Substitutions in an antibody Fv modelled against human neuferricin

A loop tyrosine in the cytochrome b5 heme-binding domain of human neuferricin stood out in the target site, contacted by both chains of the starting antibody Fv. All structures and binding outcomes here were predictions, with no measured affinities behind them.

Target sequence: FRLFIPEELSRYRGGPGDPGLYLALLGRVYDVSSGRRHYEPGSHYSGFAGRDASRAFVTGDCSEAGLVDDVSDLSAAEMLTLHNWLSFYEKNYVCVGRVT

Starting Fv: VH: QVQLQQSGPRLVRPSQTLSLTCAISGDSVTSDNVAWSWIRQSPSRGLEWLGRTYYNSRWINYYAVSVKSRITVNPDTSRNQFTLQLNSVTPEDTALYYCARERHDGPFAFYLDYWGQGTLVTVSS VL: QSALTQPASVSGSPGQSITISCTGTSSEKVNFNAVSWYQQHPDKAPKVLLYDLNERPSGVSSRFSGSKSGNTASLTISGLQAEDQADYHCSSITSLMLMVFGGGTKLTVL

The two are predicted to dock like this:
């Protein structure tokens, strides 16, 4: 179980020479290697790899501007949806740390 | 070879509760990464997703805003089935009702890969 | 009124390519990276053609492809065949994980 600064997490994008394939959701870091077809370079959701893109799980904005962790303007219902996504990732992937 | 078999009445009177059952074979109602959904179809509104239930450490339900106050989707693990209850029906609830398995594949990949045969429910006095 | 708008009908001749659009309304936040497409022949349940914008289930022809631009997703059917005559429905999820459908498009093969 590790603590990641954002710069360190950004190295885990699943490309050649990368140390792994991780993403963060609500500050928790998950090893998503078993879902590689979704997150590896060139795949549909590769922009989620190596970062906390919590906001995009709700907004669907997968541009660089939208792949961010700022959830301060989300409604209570939208935050509940994020927690349900967190439960999905907790069930399907190994939590390896947190973002600091 | 997942199969969904629907049952329930074809005629319901206004103000009553519409109840439909969907029996699952080839899968479990508690299976990982799937949800169990009800959809209806009418000429005036087309396809209309009504809601889902799924198991993720507990039963989690989502319901369409248009029916949220009147709908319940219940799993039945002992019979490997799930039910739709829609309270206080009106003639506007007349539709062809489907159950379906909803896949949750990736962050946004929500799709209905197996559908029941459909049940035409008429709400009329 | 649907959160997703589709043309009521499109038509094409055998061998042509056609495109069916699915456009979001401003009244709901719909995720256009997650659009799915369903084919429905008369008196049958819908069948999923594409999910996650352009992922194709086993057994679905490569003639069906999906794309998006902004708030519009598109289904393209290349090499149009008579059996493609059907209704086509798009769907996605809202920011509250509620599934929504477009109004449907009737494809006529002339």
């Amino acid at each position: 179980f590790r603590l990641f600064i954002p710069e360190e997490l950004s190295r885990y994008r699943g490309g050649p020479g990368d140390p792994g394939l991780y993403l963060a959701l609500l500050g928790r870091v998950y090893d998503v290697s078993s879902g590689r077809r979704h997150y590896e370079p060139g795949s549909h959701y590769s922009g989620f790899a190596g970062r906390d893109a919590s906001r995009a799980f709700v907004t669907g904005d997968c541009s660089e501007a939208g792949l961010v962790d700022d959830v301060s303007d989300l409604s209570a219902a939208e935050m509940l949806t994020l927690h349900n996504w967190l439960s999905f990732y907790e069930k399907n992937y190994v939590c390896v740390g947190r973002v600091t | 070879q997942v199969q969904l078999q629907q049952s329930g009445p074809r005629l319901v009177r206004p103000s009553q509760t519409l109840s439909l059952t969907c029996a699952i074979s080839g899968d479990s109602v508690t299976s990982d990464n799937v949800a169990w959904s009800w959809i209806r179809q009418s000429p005036s509104r087309g396809l209309e997703w009504l809601g889902r239930t799924y198991y993720n450490s507990r039963w989690i339900n989502y319901y369409a805003v248009s029916v949220k106050s009147r709908i319940t989707v219940n799993p039945d693990t002992s019979r490997n089935q799930f039910t739709l209850q829609l309270n206080s029906v009106t003639p506007e609830d007349t539709a062809l009702y489907y159950c379906a398995r909803e896949r949750h594949d990736g962050p946004f990949a929500f799709y209905l890969d197996y559908w029941g045969q459909g049940t035409l429910v008429t709400v009329s006095s | 009124q649907s959160a997703l708008t589709q043309p009521a009908s499109v038509s094409g001749s055998p061998g042509q390519s056609i495109t069916i659009s699915c456009t979001g309304t401003s009244s709901e936040k719909v995720n256009f990276n997650a659009v799915s497409w369903y084919q429905q022949h008369p008196d049958k349940a819908p069948k999923v053609l594409l999910y996650d914008l352009n992922e194709r289930p086993s057994g679905v022809s490569s003639r069906f492809s999906g794309s998006k631009s902004g708030n519009t997703a598109s289904l393209t059917i290349s090499g149009l065949q008579a059996e493609d005559q059907a209704d086509y429905h798009c769907s996605s999820i809202t920011s509250l994980m509620l599934m929504v459908f477009g109004g449907g498009t009737k494809l006529t093969v002339l």

Numbering is sequential along each chain, and residues without a heavy-chain or light-chain label belong to the target. Each mutant was made from and compared with the parent, the best design so far, which changed only where stated.

Light-chain V30G+N33M altered CDR-L1, where the valine had no steady contact and the asparagine touched H44, Y45, G60 and C62. Binding was predicted to go down. The glycine made backbone hydrogen bonds to G60 and D61 and the methionine reached F48, perhaps too little to replace the asparagine's hydrogen bonds to Y45 and G60.

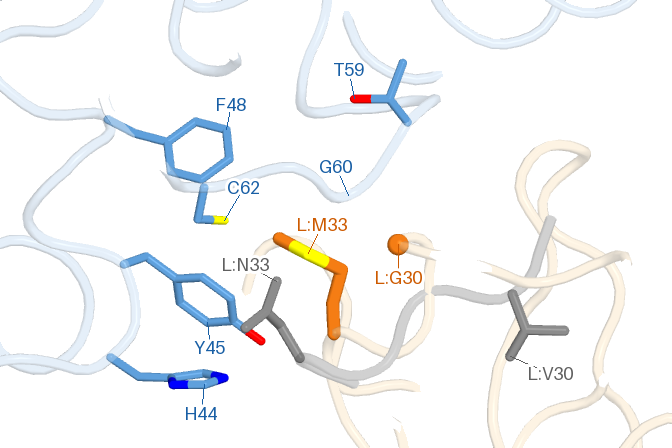
Light-chain V30G+N33M near target H44, Y45, F48 and G60, with old side chains gray, new ones orange and target residues blue. Throughout, dashed lines are the polar contacts of just the one model drawn; the discussion ignores those that don't recur across predictions.

Heavy-chain A109V + light-chain V30G changed two residues lacking steady contacts. With this pair, the modelled complex seemed more loosely bound. The new CDR-H3 valine met Y45 while heavy-chain P107 lost Y39 and Y45, suggesting a displaced loop, although neither substitution was isolated.

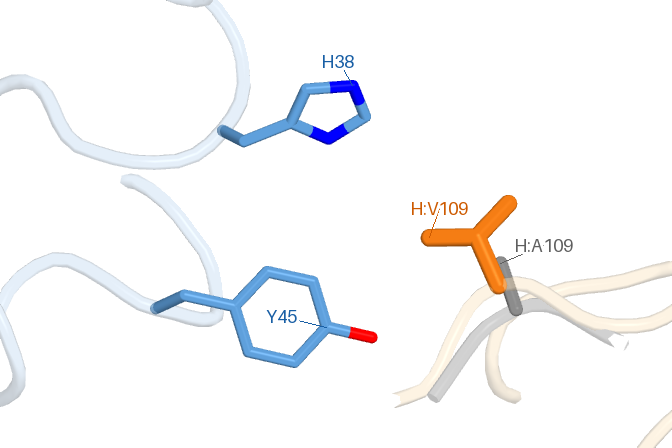
Heavy-chain A109V near target H38 and Y45.

Heavy-chain N56Q lengthened a CDR-H2 amide resting against S87. Its predicted effect on binding was neutral. The glutamine added F88 packing and a hydrogen bond to the N84 backbone, possibly offset by the loss of salt bridges to R37 elsewhere.

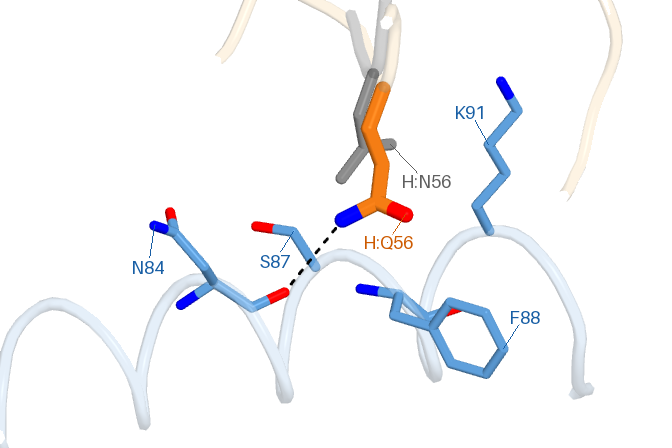
Heavy-chain N56Q near target N84, S87 and F88.

Light-chain N33D+M99W changed the asparagine bonded to G60 and a CDR-L3 methionine without steady contacts. Swapping these in was predicted to leave a weaker binder. The aspartate kept only H44, and the tryptophan found no partner. Aspartate's side chain cannot donate a hydrogen bond, which may explain the lost G60 contact.

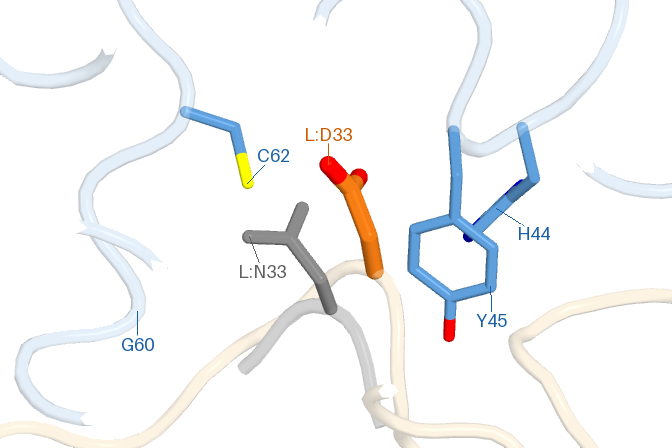
Light-chain N33D near target H44, Y45, G60 and C62.

Heavy-chain P107L+F108M + light-chain D52I replaced three neighbours of Y45; the proline also touched Y39, and the phenylalanine F48, F57 and W85. Predicted binding fell. The leucine traded Y45 for H38, the methionine missed F48, and the isoleucine lacked the aspartate's hydrogen bond to Y45. Any of these losses could have contributed.

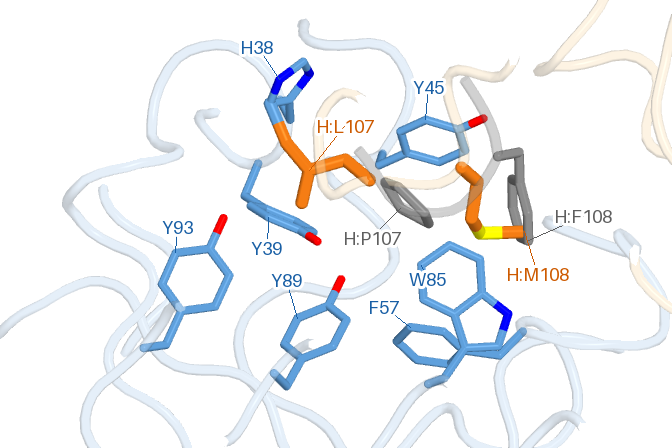
Heavy-chain P107L+F108M near target H38, Y39, Y45, F57 and W85.

Heavy-chain F108I alone removed the ring lying among Y45, F48, F57 and W85. The modelled complex seemed less tightly bound. Isoleucine retained all but F48, suggesting that a shorter, branched side chain filled this aromatic pocket less well.

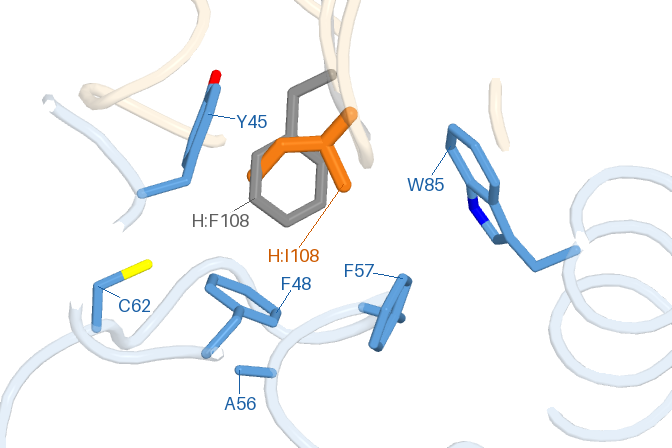
Heavy-chain F108I near target Y45, F48, F57 and W85.

Light-chain V30I enlarged a CDR-L1 residue with no lasting target contact. The predicted effect was a slight improvement, and this mutant became the parent. Isoleucine also stayed off the target, so contacts did not explain the gain.

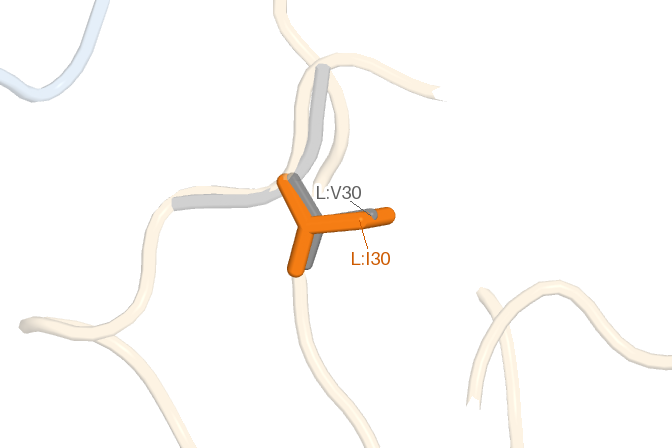
Light-chain V30I, with no target residue close enough to draw.

Light-chain N33M replaced the asparagine hydrogen-bonded to H44, Y45 and G60. The swap was expected to leave a weaker binder. Methionine kept only the bond from its backbone to H44, and the Fv shifted on the target, suggesting that the amide helped position this parent.

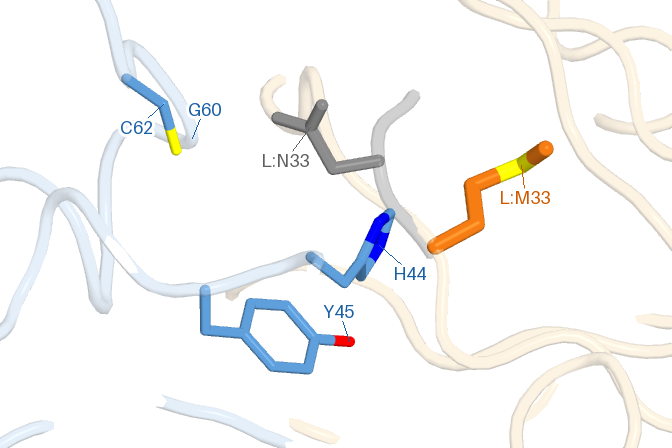
Light-chain N33M near target H44, Y45, G60 and C62.

Heavy-chain N56Q+H104I+A109V changed an asparagine contacting S87 and K91, a histidine grazing F88 and an alanine without steady contacts. Predicted binding went up, and all three were carried forward. The glutamine lay against S87 and F88, the isoleucine packed against F88, and the valine brushed H38 and Y45. Better burial of the F88 ring was a plausible cause, though no single substitution could be credited.

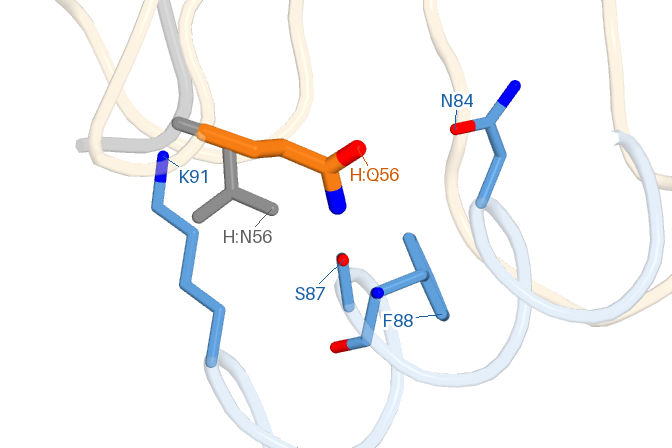
Heavy-chain N56Q near target S87, F88 and K91.

Light-chain I30G+N54D+M99Q altered three residues that did not steadily touch the target. The modelled complex seemed just as tightly bound. Only the aspartate gained a contact, a hydrogen bond to H44, which either added little or was offset by other changes.

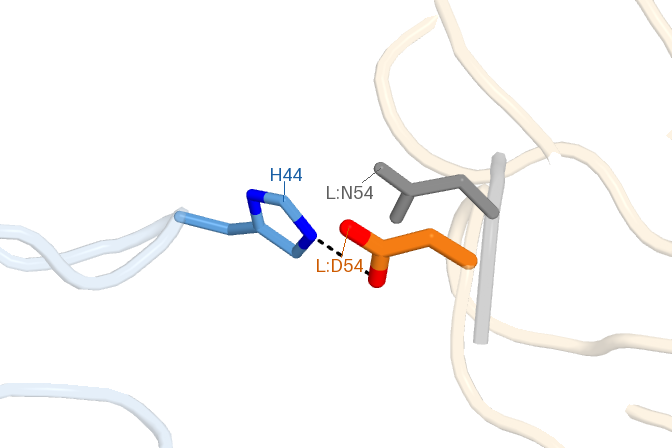
Light-chain N54D near target H44.

Light-chain N31R put a positive charge where asparagine lay against G60. Judged against the parent, the predicted effect was a reduction in binding. Arginine still touched G60, so the cause may have been indirect: heavy-chain contacts with K91 and Y39 were lost.

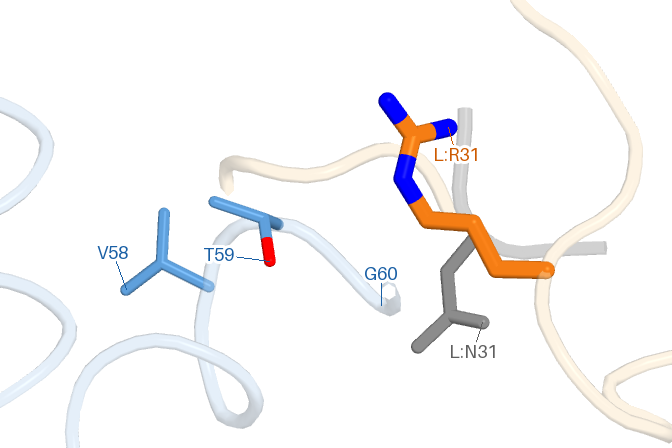
Light-chain N31R near target V58, T59 and G60.

Heavy-chain N33F+G106Y + light-chain M97N replaced an asparagine bonded to N92, a glycine skimming H38, W85 and F88, and a methionine against T81 and W85. Swapping these in was predicted to leave an equally good binder. The phenylalanine met F88 and N92, the tyrosine met H38 and Y45, and the new asparagine kept the methionine's partners. Added aromatic packing may have balanced lost hydrogen bonds to N92 and K91.

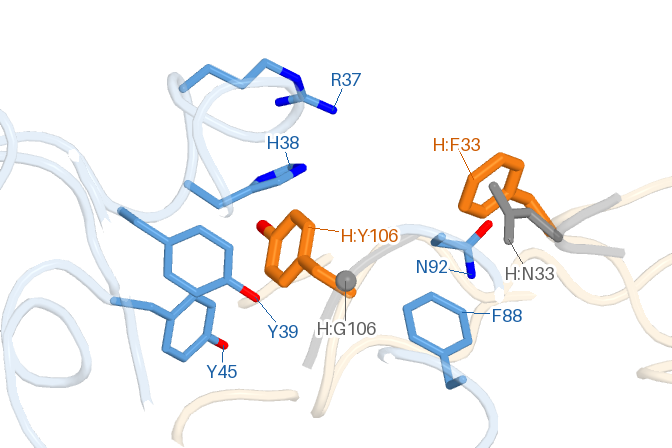
Heavy-chain N33F+G106Y near target H38, Y45, F88 and N92.

Light-chain L53V shortened a CDR-L2 side chain touching H44. Computed binding stayed put. Valine made no steady contact, suggesting that the leucine's packing was dispensable or compensated elsewhere.

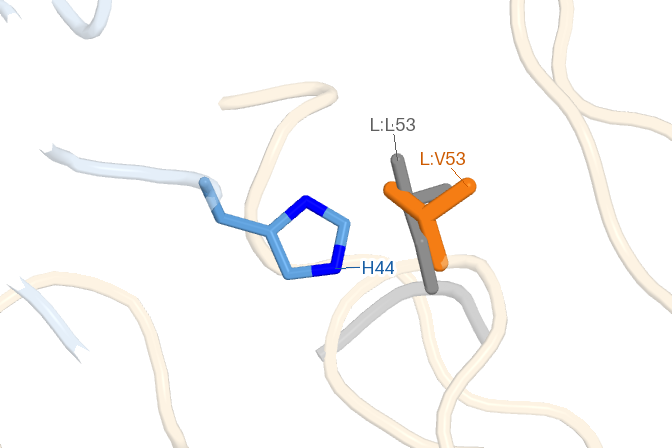
Light-chain L53V near target H44.

Heavy-chain Q56L+P107M + light-chain M97P changed a glutamine against S87 and F88, a proline against Y39 and Y45, and a methionine against T81 and W85. The modelled complex seemed more loosely bound. The leucine added K91 and the new methionine extended to F48, F57 and W85, but heavy-chain F108 lost F48 and the new proline only grazed T81 and W85. Competition within the aromatic pocket or poorer CDR-L3 packing could have been responsible.

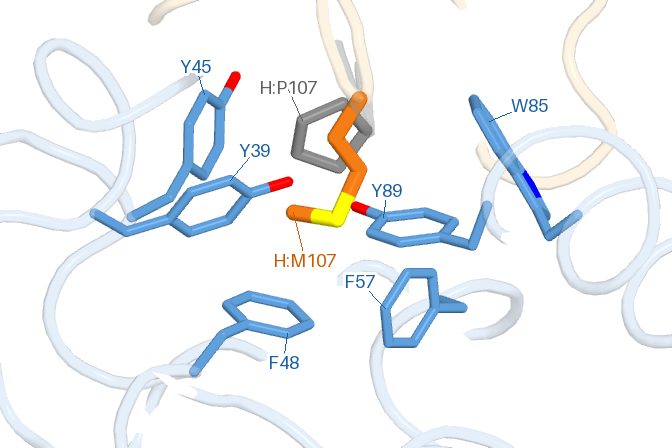
Heavy-chain P107M near target Y39, Y45, F48, F57 and W85.

Light-chain D52N removed the charge from a residue hydrogen-bonded to H44 and Y45. The predicted effect on binding was neutral. Asparagine still bonded to both, implying that hydrogen bonding mattered more here than charge.

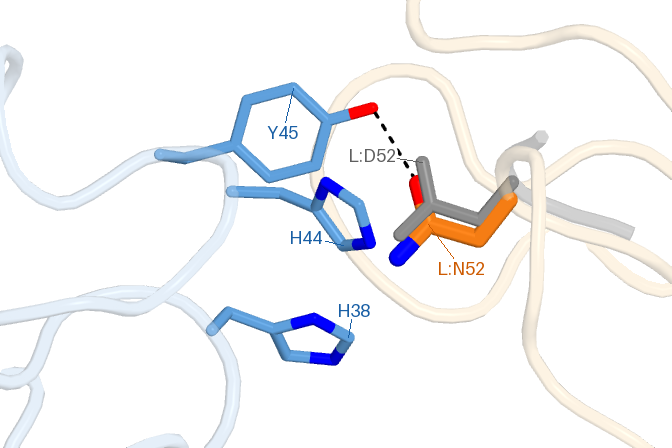
Light-chain D52N near target H38, H44 and Y45.

Heavy-chain Q56T + light-chain L53H replaced the glutamine against S87 and F88 and the leucine against H44. The swap was predicted to leave a stronger binder, which became the parent. The histidine retained H44, while the threonine hydrogen-bonded to S87 and packed against S87, F88 and K91. Its compact hydroxyl and methyl groups may have suited this partly polar helix face, although neither substitution was tested alone.

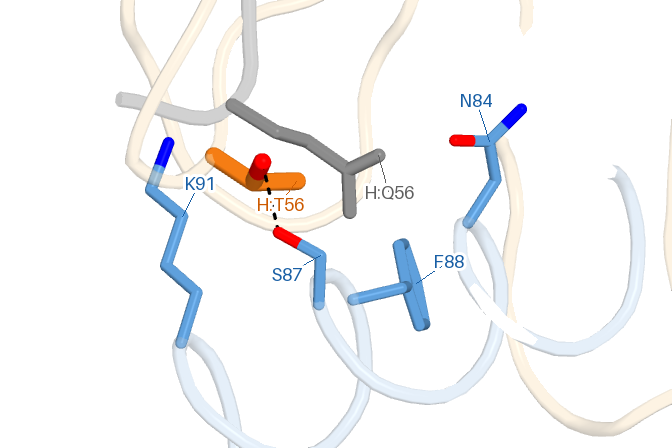
Heavy-chain Q56T near target S87, F88 and K91.

Light-chain N33M was made in this parent, where the asparagine's only steady contact was its bond to the G60 backbone. Predicted binding held level. Methionine merely brushed H44, Y45 and G60. The asparagine had already lost its other contacts, so there may have been less to give up.

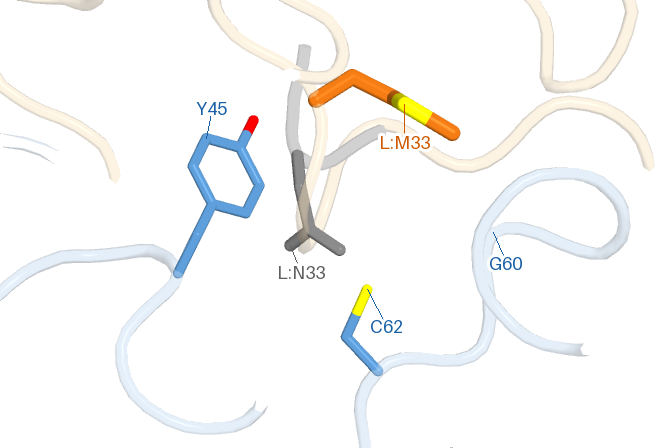
Light-chain N33M near target Y45, G60 and C62.

Heavy-chain R58Q+V109Y changed an arginine hydrogen-bonded to N84 and S87 and a valine lightly touching H38 and Y45. The modelled complex seemed as tightly bound as before. The glutamine lost contact, while the tyrosine bonded to H38 and packed against H38 and Y45, possibly an even trade.

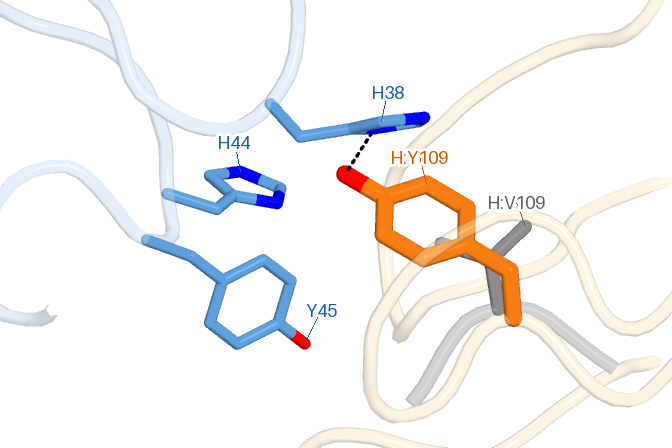
Heavy-chain V109Y near target H38, H44 and Y45.

The best design overall carried heavy-chain N56T+H104I+A109V and light-chain V30I+L53H. It was predicted to bind far better than the starting Fv, with a confidently modelled interface.

Final Fv: VH: QVQLQQSGPRLVRPSQTLSLTCAISGDSVTSDNVAWSWIRQSPSRGLEWLGRTYYTSRWINYYAVSVKSRITVNPDTSRNQFTLQLNSVTPEDTALYYCARERIDGPFVFYLDYWGQGTLVTVSS VL: QSALTQPASVSGSPGQSITISCTGTSSEKINFNAVSWYQQHPDKAPKVLLYDHNERPSGVSSRFSGSKSGNTASLTISGLQAEDQADYHCSSITSLMLMVFGGGTKLTVL

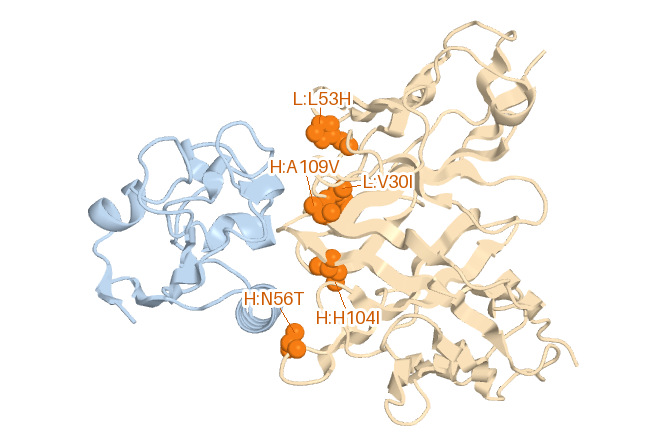
The final complex, with the target pale blue, the Fv pale orange and side chains differing from the start as orange spheres.

The predictions favored a hydrophobic centre with a polar rim. Heavy-chain P107 and F108 covered the aromatic cluster around Y45, F48 and F57, while heavy-chain F110 and light-chain M97 covered W85. Beside F88, the preferred combination included a branched hydrophobic residue at heavy-chain 104 and a small hydroxyl-bearing one at heavy-chain 56, though each arrived with other substitutions. At the rim, light-chain 52 accepted an acid or amide able to hydrogen-bond to Y45, and asparagine was the safest choice at light-chain 33. Acidic heavy-chain D32 and light-chain E55 paired with K91 and R37, respectively, but were never varied.

The predictions disfavored isoleucine in place of the ring at heavy-chain 108, arginine at light-chain 31, and combinations that replaced heavy-chain P107 with a longer side chain or placed aspartate at light-chain 33 or proline at light-chain 97.